The starting design is a 71-residue helical minibinder that lays its second helix across the helices of its target, a bacterial Hpt domain protein.

Target sequence: MESLEGQEAGNVARPARLEELEAQFDRDMAKELVSAYLEDTADVMEKMQESIFNRDGKSLKSHAHMLKGASRIVVAQELEGLCKEMEEYSLGANWLKAEALFEKLNRAFQELVEYLRQYLK

Starting binder: QSPAEAALAILEKAIEDAKDEEEESEEHRPSYRFLFRIFLRQYRRIKKSGDPELEEKFKEALALFRRLLYQ

Predicted structure:
């Protein structure tokens, strides 16, 4: 299949590289991984937001760390990077930056979820 | 190669990767725990399929992976 990387306007906005997931795990396993991702991360945005509101750095780190790991598996590189950045802010207790980053992270997560749902149809 | 044999090969590679990344295991542990849950689902399907040789290989691999992840 010819690559669409050079032809997609805004291809940096592709939430996950699912062709790489399928190459690594085959199609049936890739579908299972995506389904598990959606199930396991269903409440993570709410939990992160609660952690930031409560200034709970340990909980924030834990949620970001989990989401980072799952996002790496489904090849969601932007979200993985945002989660790593959130982990850093949780360690430094940088709550203003954590709040600002959360808005960006939540938008990226919602875009990823929609993309993954379309993949499963 | 059957889908179940492909899944076993992927699990065996994940085990080797987890061994090789021992010093960085906390960084990658959430990813490996996520994978472990998926391989547990695959094992349950293999048990229902009635292939005892593949079932035993998969069970042994899962036991090793669990030990790496939860020690």
């Amino acid at each position: 299949m010819e690559s669409l990387e050079g032809q997609e306007a805004g291809n940096v906005a592709r939430p996950a590289r699912l062709e790489e997931l399928e190459a690594q795990f085959d199609r049936d396993m890739a579908k299972e991984l995506v389904s598990a991702y959606l199930e396991d991360t269903a409440d993570v945005m709410e939990k992160m937001q609660e952690s930031i509101f409560n200034r709970d750095g340990k909980s924030l780190k834990s949620h970001a760390h989990m989401l980072k790991g799952a996002s790496r598996i489904v090849v969601a590189q932007e979200l993985e990077g945002l989660c790593k950045e959130m982990e850093e802010y949780s360690l430094g207790a940088n709550w203003l930056k954590a709040e600002a980053l959360f808005e960006k992270l939540n938008r990226a997560f919602q875009e990823l979820v929609e993309y993954l749902r379309q993949y499963l149809k | 190669q059957s889908p179940a044999e492909a899944a076993l090969a992927i699990l065996e590679k994940a085990i080797e990767d987890a061994k090789d990344e021992e010093e960085e295991s906390e960084e990658h542990r959430p990813s490996y725990r996520f994978l472990f849950r998926i391989f547990l689902r695959q094992y349950r399907r293999i048990k229902k399929s009635g292939d005892p040789e593949l079932e035993e290989k998969f069970k042994e691999a899962l036991a090793l992976f669990r030990r790496l992840l939860y020690q």

At the center, binder Phe34 sits in a largely nonpolar patch, with Leu35, Ile38 and Phe39 extending the contact toward the target's Phe25 and Met29. Charges flank this core: binder Glu27 meets basic target residues at one end, while binder Arg37, Arg41 and Arg45 meet acidic ones along the side. Every structure and outcome here reflects a prediction of the interface, and none is a lab measurement. Each design is compared with the reference, meaning the best design so far.

## Design 1: I10Y and F34Q

Q: Binder Ile10 touches target Phe25, and binder Phe34 rests among target Leu33, Ala36, Tyr37, Ala70 and Ile73. Which direction does binding move with I10Y and F34Q?

A: Downward, in the prediction, and no reliable pose emerges. Polar glutamine probably suits that patch poorly, though the tyrosine may contribute.

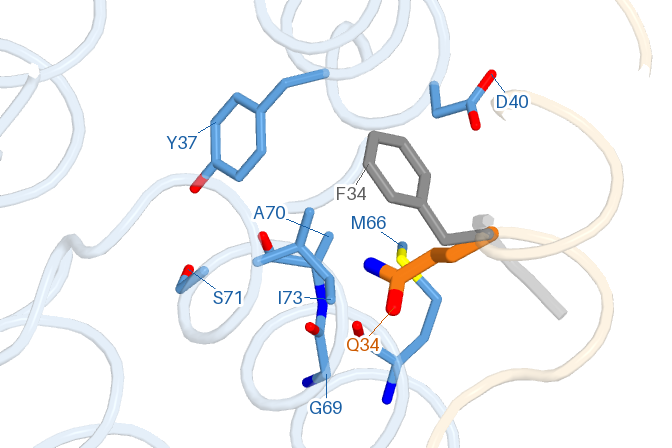
F34Q overlaid on the reference pose, with the old side chain gray, the new one orange, and target residues including Tyr37, Ala70 and Ile73 blue. Only one of the repeated predictions is pictured each time, with dashes for its possible hydrogen bonds; a bond that most other predictions lack is treated as absent in the text.

## Design 2: E26R and F34W

Q: Binder Glu26 has no steady partner, while Phe34 occupies the central patch. Is predicted binding better after E26R and F34W, or not?

A: It's worse, and the binder's placement is uncertain. Arginine may be unwelcome near the target's basic residues, or the larger ring may not fit with its present neighbors.

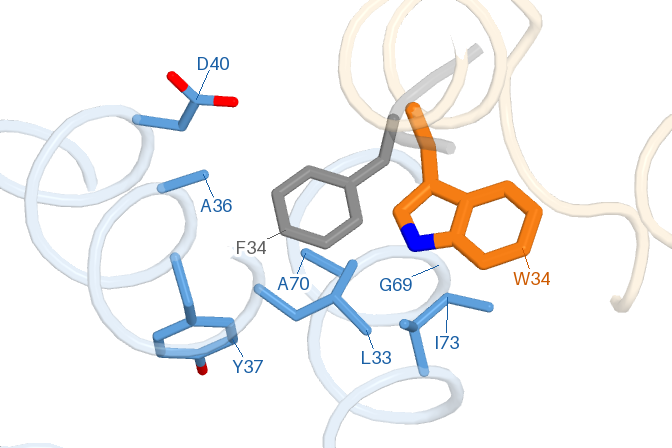
F34W overlaid on the reference pose, near target Leu33, Tyr37 and Asp40.

## Design 3: P30A and F34Y

Q: Binder Pro30 leans on target His65, a turn from the binder's central Phe34. Does the P30A and F34Y variant retain, exceed or fall short of the reference's binding?

A: It is predicted to fall short, with no dependable pose. Burying tyrosine's hydroxyl could be costly, but the two effects cannot be separated.

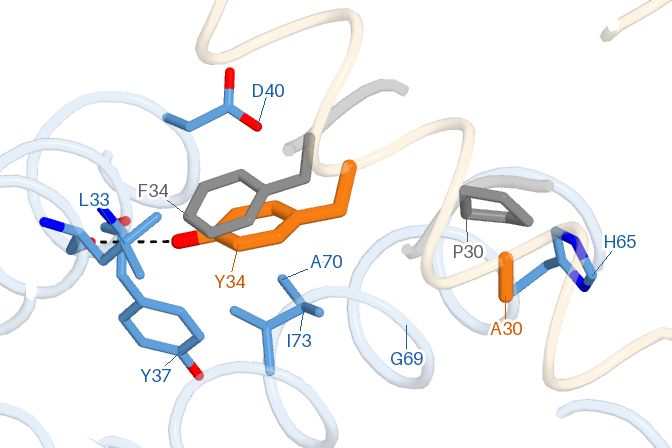
F34Y and P30A beside target Tyr37, His65 and Ile73.

## Design 4: L35Y and Q42T

Q: Binder Leu35 contacts target Phe25 and Ile73, and binder Gln42 lies against target Met29. Are L35Y and Q42T tolerated without loss of affinity?

A: No, predicted affinity drops and the pose is unresolved. Tyrosine may crowd leucine's space, while short, branched threonine is generally less comfortable in a helix.

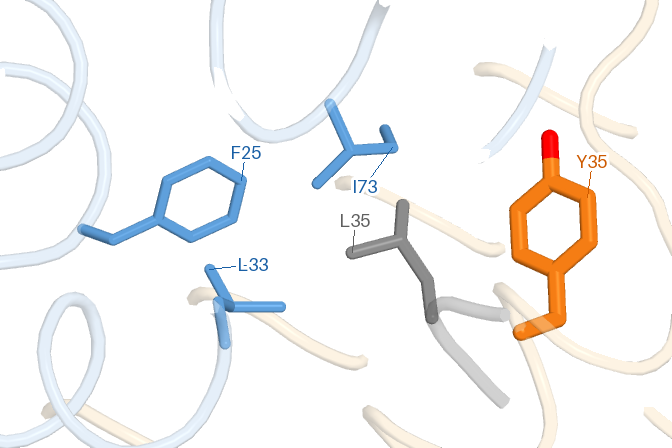
L35Y overlaid on the reference pose, near target Phe25, Leu33 and Ile73.

## Design 5: S31Q and R41E

Q: Binder Ser31 hydrogen-bonds to the target's Gly69 backbone and touches its Ile73, and binder Arg41 pairs with target Glu39. Which way does binding move with S31Q and R41E?

A: Downward, as modelled, without a clear pose. Glutamine is probably too long for such close quarters, and glutamate would face a like charge.

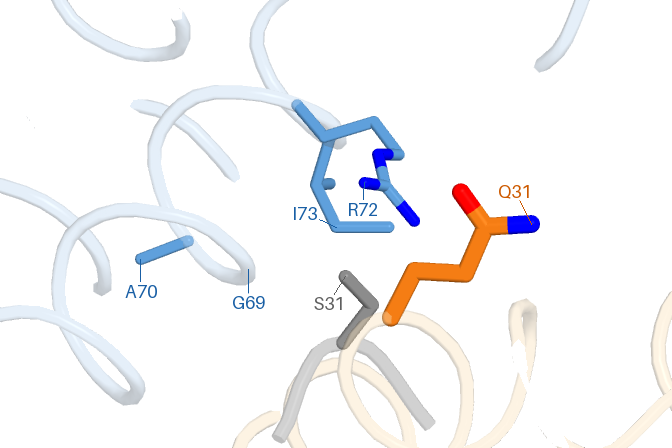
S31Q beside target Gly69, Arg72 and Ile73.

## Design 6: E27D, S31A and F34W

Q: Binder Glu27 pairs with target Lys68 and Arg72, binder Ser31 bonds to target Gly69, and binder Phe34 fills the central patch. Is binding better after E27D, S31A and F34W?

A: Yes, predicted binding is far better, and this becomes the reference. Asp27 forms salt bridges with target Lys68 and Lys84, and Ala31 nestles against target Gly69, Arg72 and Ile73. Trp34 keeps phenylalanine's contacts and adds a hydrogen bond to target Asp40. Binder Arg37 loses its bridge to target Asp40, and binder Arg41 switches there from target Glu39.

F34W also appears in the lower-ranked design 2, so context matters. Alanine may make room for the ring, or E26R may be the earlier problem. No single change can claim the gain.

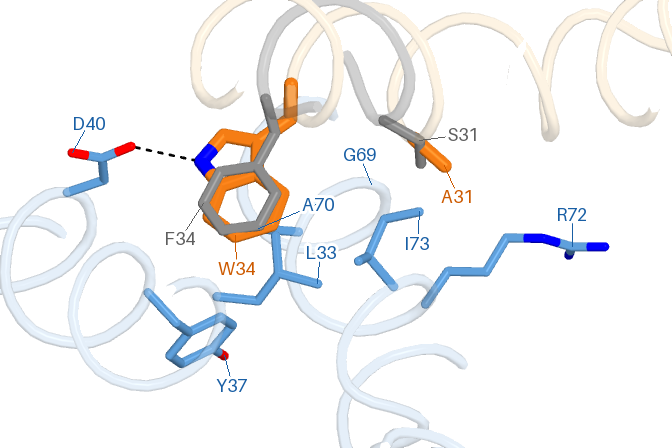
F34W and S31A beside target Tyr37, Asp40, Gly69 and Ile73.

## Design 7: A31Q and I38D

Q: Binder Ala31 sits against target Gly69, Arg72 and Ile73, and binder Ile38 against target Leu33 and Ala36. With A31Q and I38D, does binding match, exceed or fall short of the reference?

A: It falls far short in the prediction, with no trustworthy pose. Glutamine again may crowd position 31, and aspartate puts a charge on a nonpolar surface.

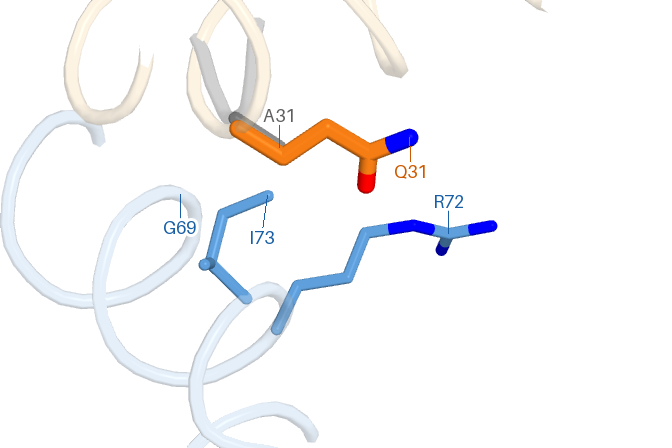
A31Q overlaid on the reference pose, near target Gly69, Arg72 and Ile73.

## Design 8: E21L and R41Y

Q: Glu21, in a binder loop, grazes target Arg72, and binder Arg41 pairs with target Asp40. Are E21L and R41Y tolerated?

A: No, computed affinity falls sharply and the placement is unclear. Both changes remove charges that complement the target, which plausibly explains the loss.

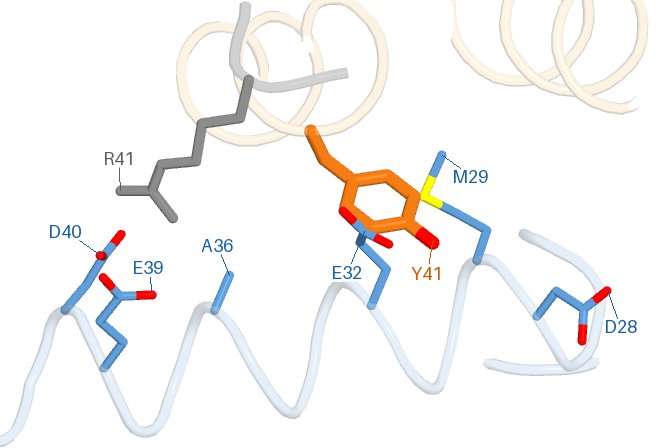
R41Y overlaid on the reference pose, near target Ala36, Glu39 and Asp40.

## Design 9: H28W and R37M

Q: Binder His28 hydrogen-bonds to target Arg72, while binder Arg37 only brushes target Met66. Where does binding go with H28W and R37M?

A: Steeply downward in the prediction, which settles on no pose. Tryptophan cannot accept a hydrogen bond as histidine does, and methionine removes a potentially useful charge near target Asp40.

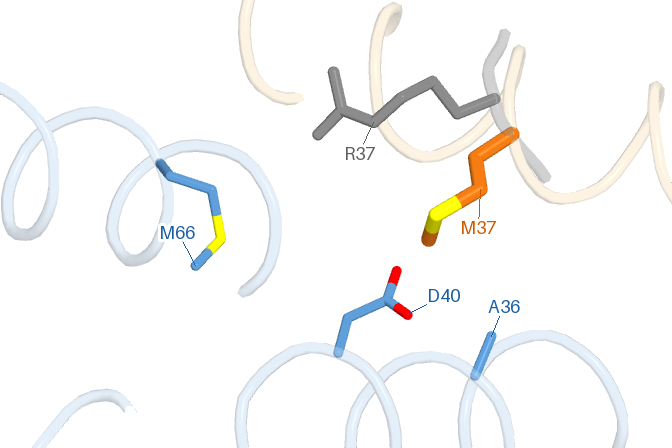
R37M overlaid on the reference pose, near target Ala36, Asp40 and Met66.

## Design 10: D17A, E26A and D27Y

Q: Binder Asp17 has no steady contact, binder Glu26 skims target His65, and binder Asp27 bridges target Lys68 and Lys84. Is binding better after D17A, E26A and D27Y?

A: No, it is predicted to be far worse, with no reliable pose. Three acids disappear together, and Asp27 is the likeliest to be missed.

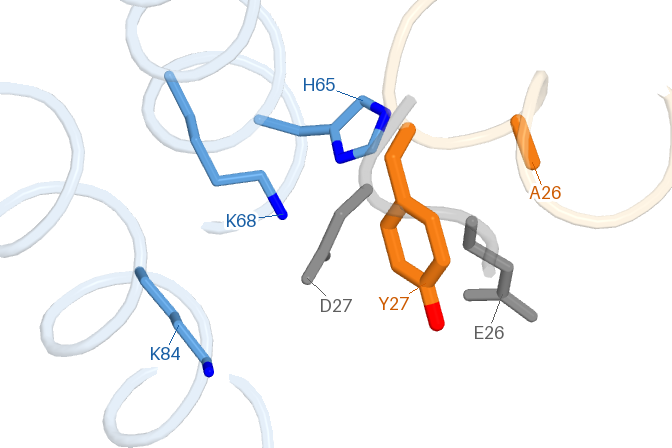
D27Y and E26A beside target His65, Lys68 and Lys84.

## Design 11: F39H and R41N

Q: Binder Phe39 rests on target Met29, and binder Arg41 pairs with target Asp40. Do F39H and R41N leave binding above, level with or below the reference?

A: Far below, as computed, and the pose is uncertain. Histidine is probably a poorer partner for methionine, and asparagine lacks arginine's reach and charge.

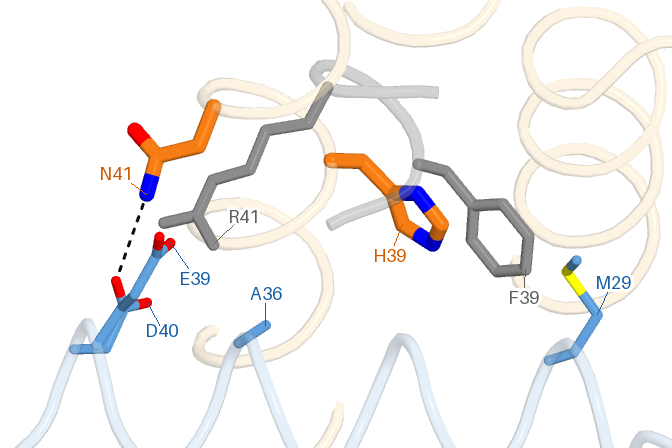
R41N and F39H beside target Met29, Glu39 and Asp40.

## Design 12: D27K and R45K

Q: Binder Asp27 pairs with target Lys68 and Lys84, and binder Arg45 with target Glu32. Can affinity withstand D27K and R45K?

A: No, much of the predicted affinity is lost, along with any clear pose. R45K preserves its charge, so suspicion falls mainly on Lys27 facing the target's lysines.

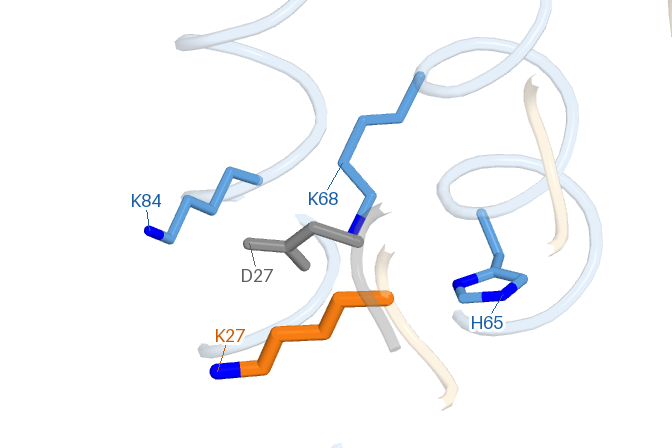
D27K overlaid on the reference pose, near target His65, Lys68 and Lys84.

## Design 13: E26D and P30A

Q: Binder Glu26 just reaches target His65, and binder Pro30 touches target His65 and Gly69. Which direction does binding move with E26D and P30A?

A: Upward, in the prediction, and both changes join the reference. Binder Asp26 gains a salt bridge to target Lys68, Ala30 keeps the His65 contact, and binder Asp27 now presses against target Lys84. These aspartates also lie near target Glu87 and Glu80, respectively, but attraction seems to prevail. Alanine may suit the helix too, although design 3 shows that it guarantees no gain.

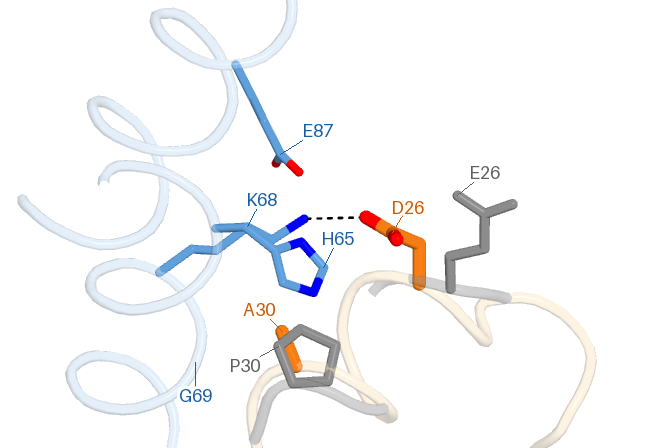
P30A and E26D beside target His65, Lys68, Gly69 and Glu87.

## Design 14: D26Q and L35S

Q: Binder Asp26 pairs with target Lys68, and binder Leu35 covers target Phe25 and Ile73. Is binding better after D26Q and L35S, or not?

A: Modelled binding is much worse, with no convincing placement. The changes probably sacrifice both a salt bridge and nonpolar packing.

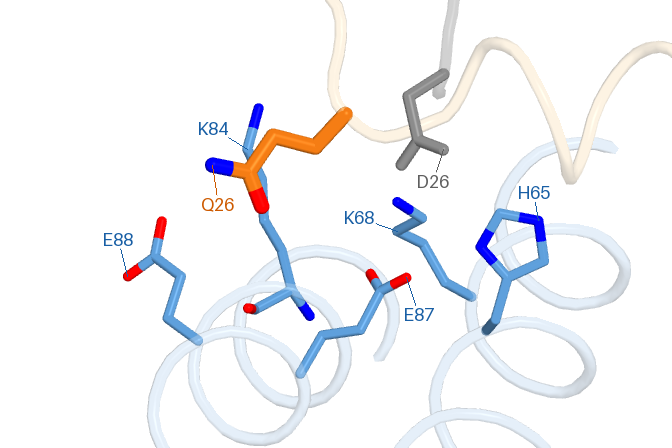
D26Q overlaid on the reference pose, near target Lys68, Lys84 and Glu87.

## Design 15: L40G, Q42A and I46V

Q: Binder Leu40 and Ile46 have no steady target contacts, while Gln42 touches target Met29 and hydrogen-bonds to target Glu32. Does the L40G, Q42A and I46V variant retain, exceed or fall short of the reference's binding?

A: It is predicted to fall far short, and it adopts a different pose. Ala42 and Val46 make no steady contact, while Gly40 grazes target Gln24 and Phe25. Glycine may loosen the helix just as alanine removes an anchor.

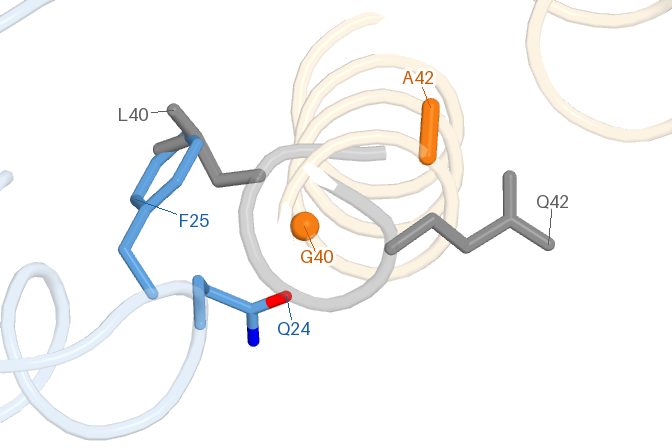
Q42A and L40G near target Gln24 and Phe25, with the old binder overlaid on the new pose.

## Design 16: D27Y and R41H

Q: Binder Asp27 bridges the target's Lys68 and Lys84 near its Glu80, and binder Arg41 pairs with target Asp40. Are D27Y and R41H tolerated without loss of affinity?

A: No, expected affinity drops heavily and no firm pose remains. Tyrosine and a mostly neutral histidine probably cannot replace the charge pairs on either side of the core.

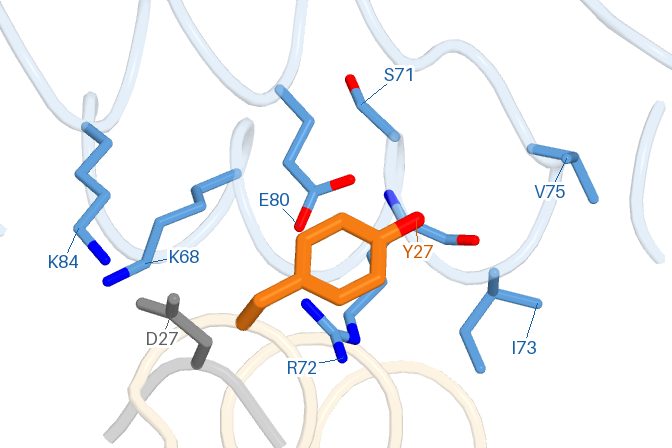
D27Y overlaid on the reference pose, near target Lys68, Glu80 and Lys84.

## Design 17: A30G and Q42S

Q: Binder Ala30 contacts target His65, and binder Gln42 meets target Met29 and Glu32. Which way does binding move with A30G and Q42S?

A: Downward, as computed. Gly30 only brushes target His65 and Gly69, and Ser42 scarcely reaches glutamine's partners. Binder Asp26 also loses its bridge to target Lys68, and binder Asp27 its packing against target Lys84. The smaller residues seem to seat the helix less snugly.

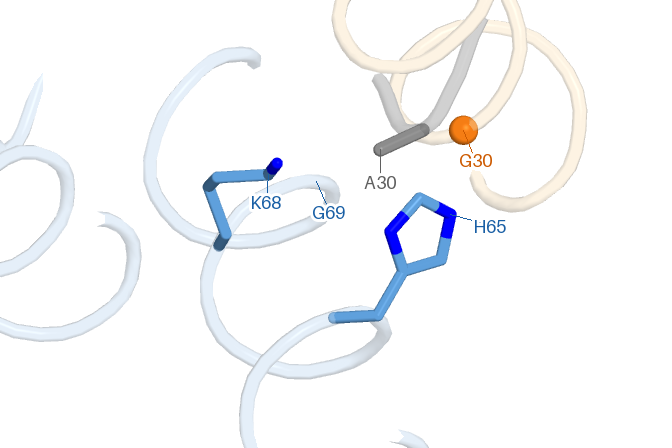
A30G beside target His65, Lys68 and Gly69.

## Design 18: H28Y and W34L

Q: Binder His28 touches and hydrogen-bonds to target Arg72, while binder Trp34 covers the central patch and bonds to target Asp40. Is binding better after H28Y and W34L?

A: No, the prediction is far worse and the pose unresolved. Leucine offers less surface and no side-chain hydrogen bond, a likely cost, though Tyr28 may share the blame.

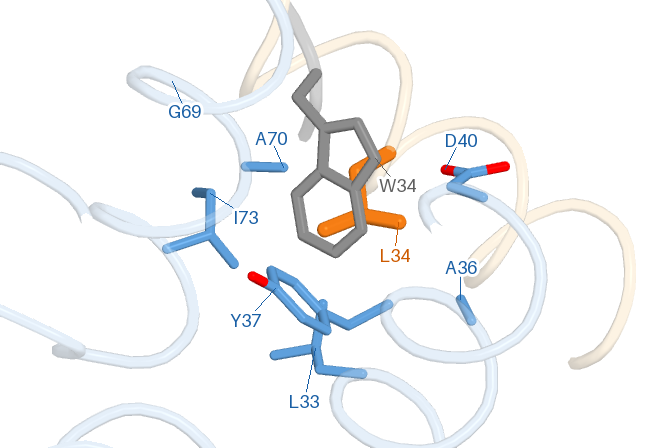
W34L beside target Leu33, Tyr37, Asp40 and Ile73.

## Design 19: A6K and F58T

Q: Neither Ala6, on the binder's first helix, nor Phe58, on its third, steadily touches the target. With A6K and F58T, does binding match, exceed or fall short of the reference?

A: Predicted binding exceeds it, and both changes are kept. Lys6 forms salt bridges with the target's Asp26 and Asp28, while Thr58 makes no steady contact. Binder Trp34 loses touch with target Leu33, and binder Arg45 loses its bridge to target Glu32. The new charge pairing plausibly outweighs those losses, but the contacts leave any effect of F58T unexplained.

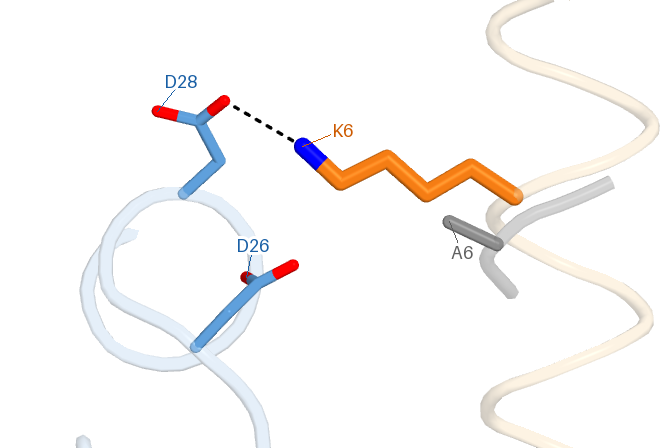
A6K beside target Asp26 and Asp28.

## What this target wants

Design 19 is the best overall, with a confidently modelled interface and far better predicted binding than the start. It carries A6K, E26D, E27D, P30A, S31A, F34W and F58T.

Final binder: QSPAEKALAILEKAIEDAKDEEEESDDHRAAYRWLFRIFLRQYRRIKKSGDPELEEKTKEALALFRRLLYQ

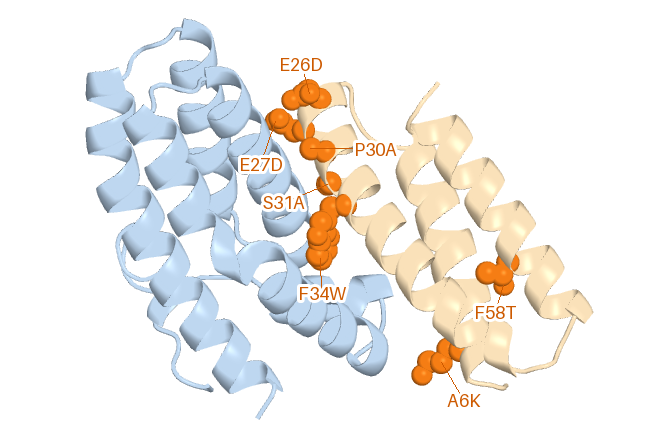
The final complex, with the target pale blue, the binder pale orange, and side chains that differ from the start as orange spheres.

The predictions favor a helix with a nonpolar center and matched charges around it, though the changes come in groups and each position's role is an inference. In the center, they favor tryptophan at binder position 34, reaching target Asp40, together with alanines at 30 and 31 where the helix passes target His65 and Gly69. Binder Ile10, Leu35, Ile38 and Phe39 cover the surface around target Phe25, Met29 and Leu33.

At the edges, they favor aspartates at binder positions 26 and 27, facing target Lys68 and Lys84. The target's acids call for different partners: binder Arg41 for its Asp40, binder Gln42 for its Glu32, and binder Lys6 for its Asp26 and Asp28.

The lower-ranked designs suggest what to avoid on the binder: a long side chain at 31, polar replacements in the nonpolar center, loss or reversal of charge at 27 and 41, a shorter side chain at 42, and glycine in the binding helix.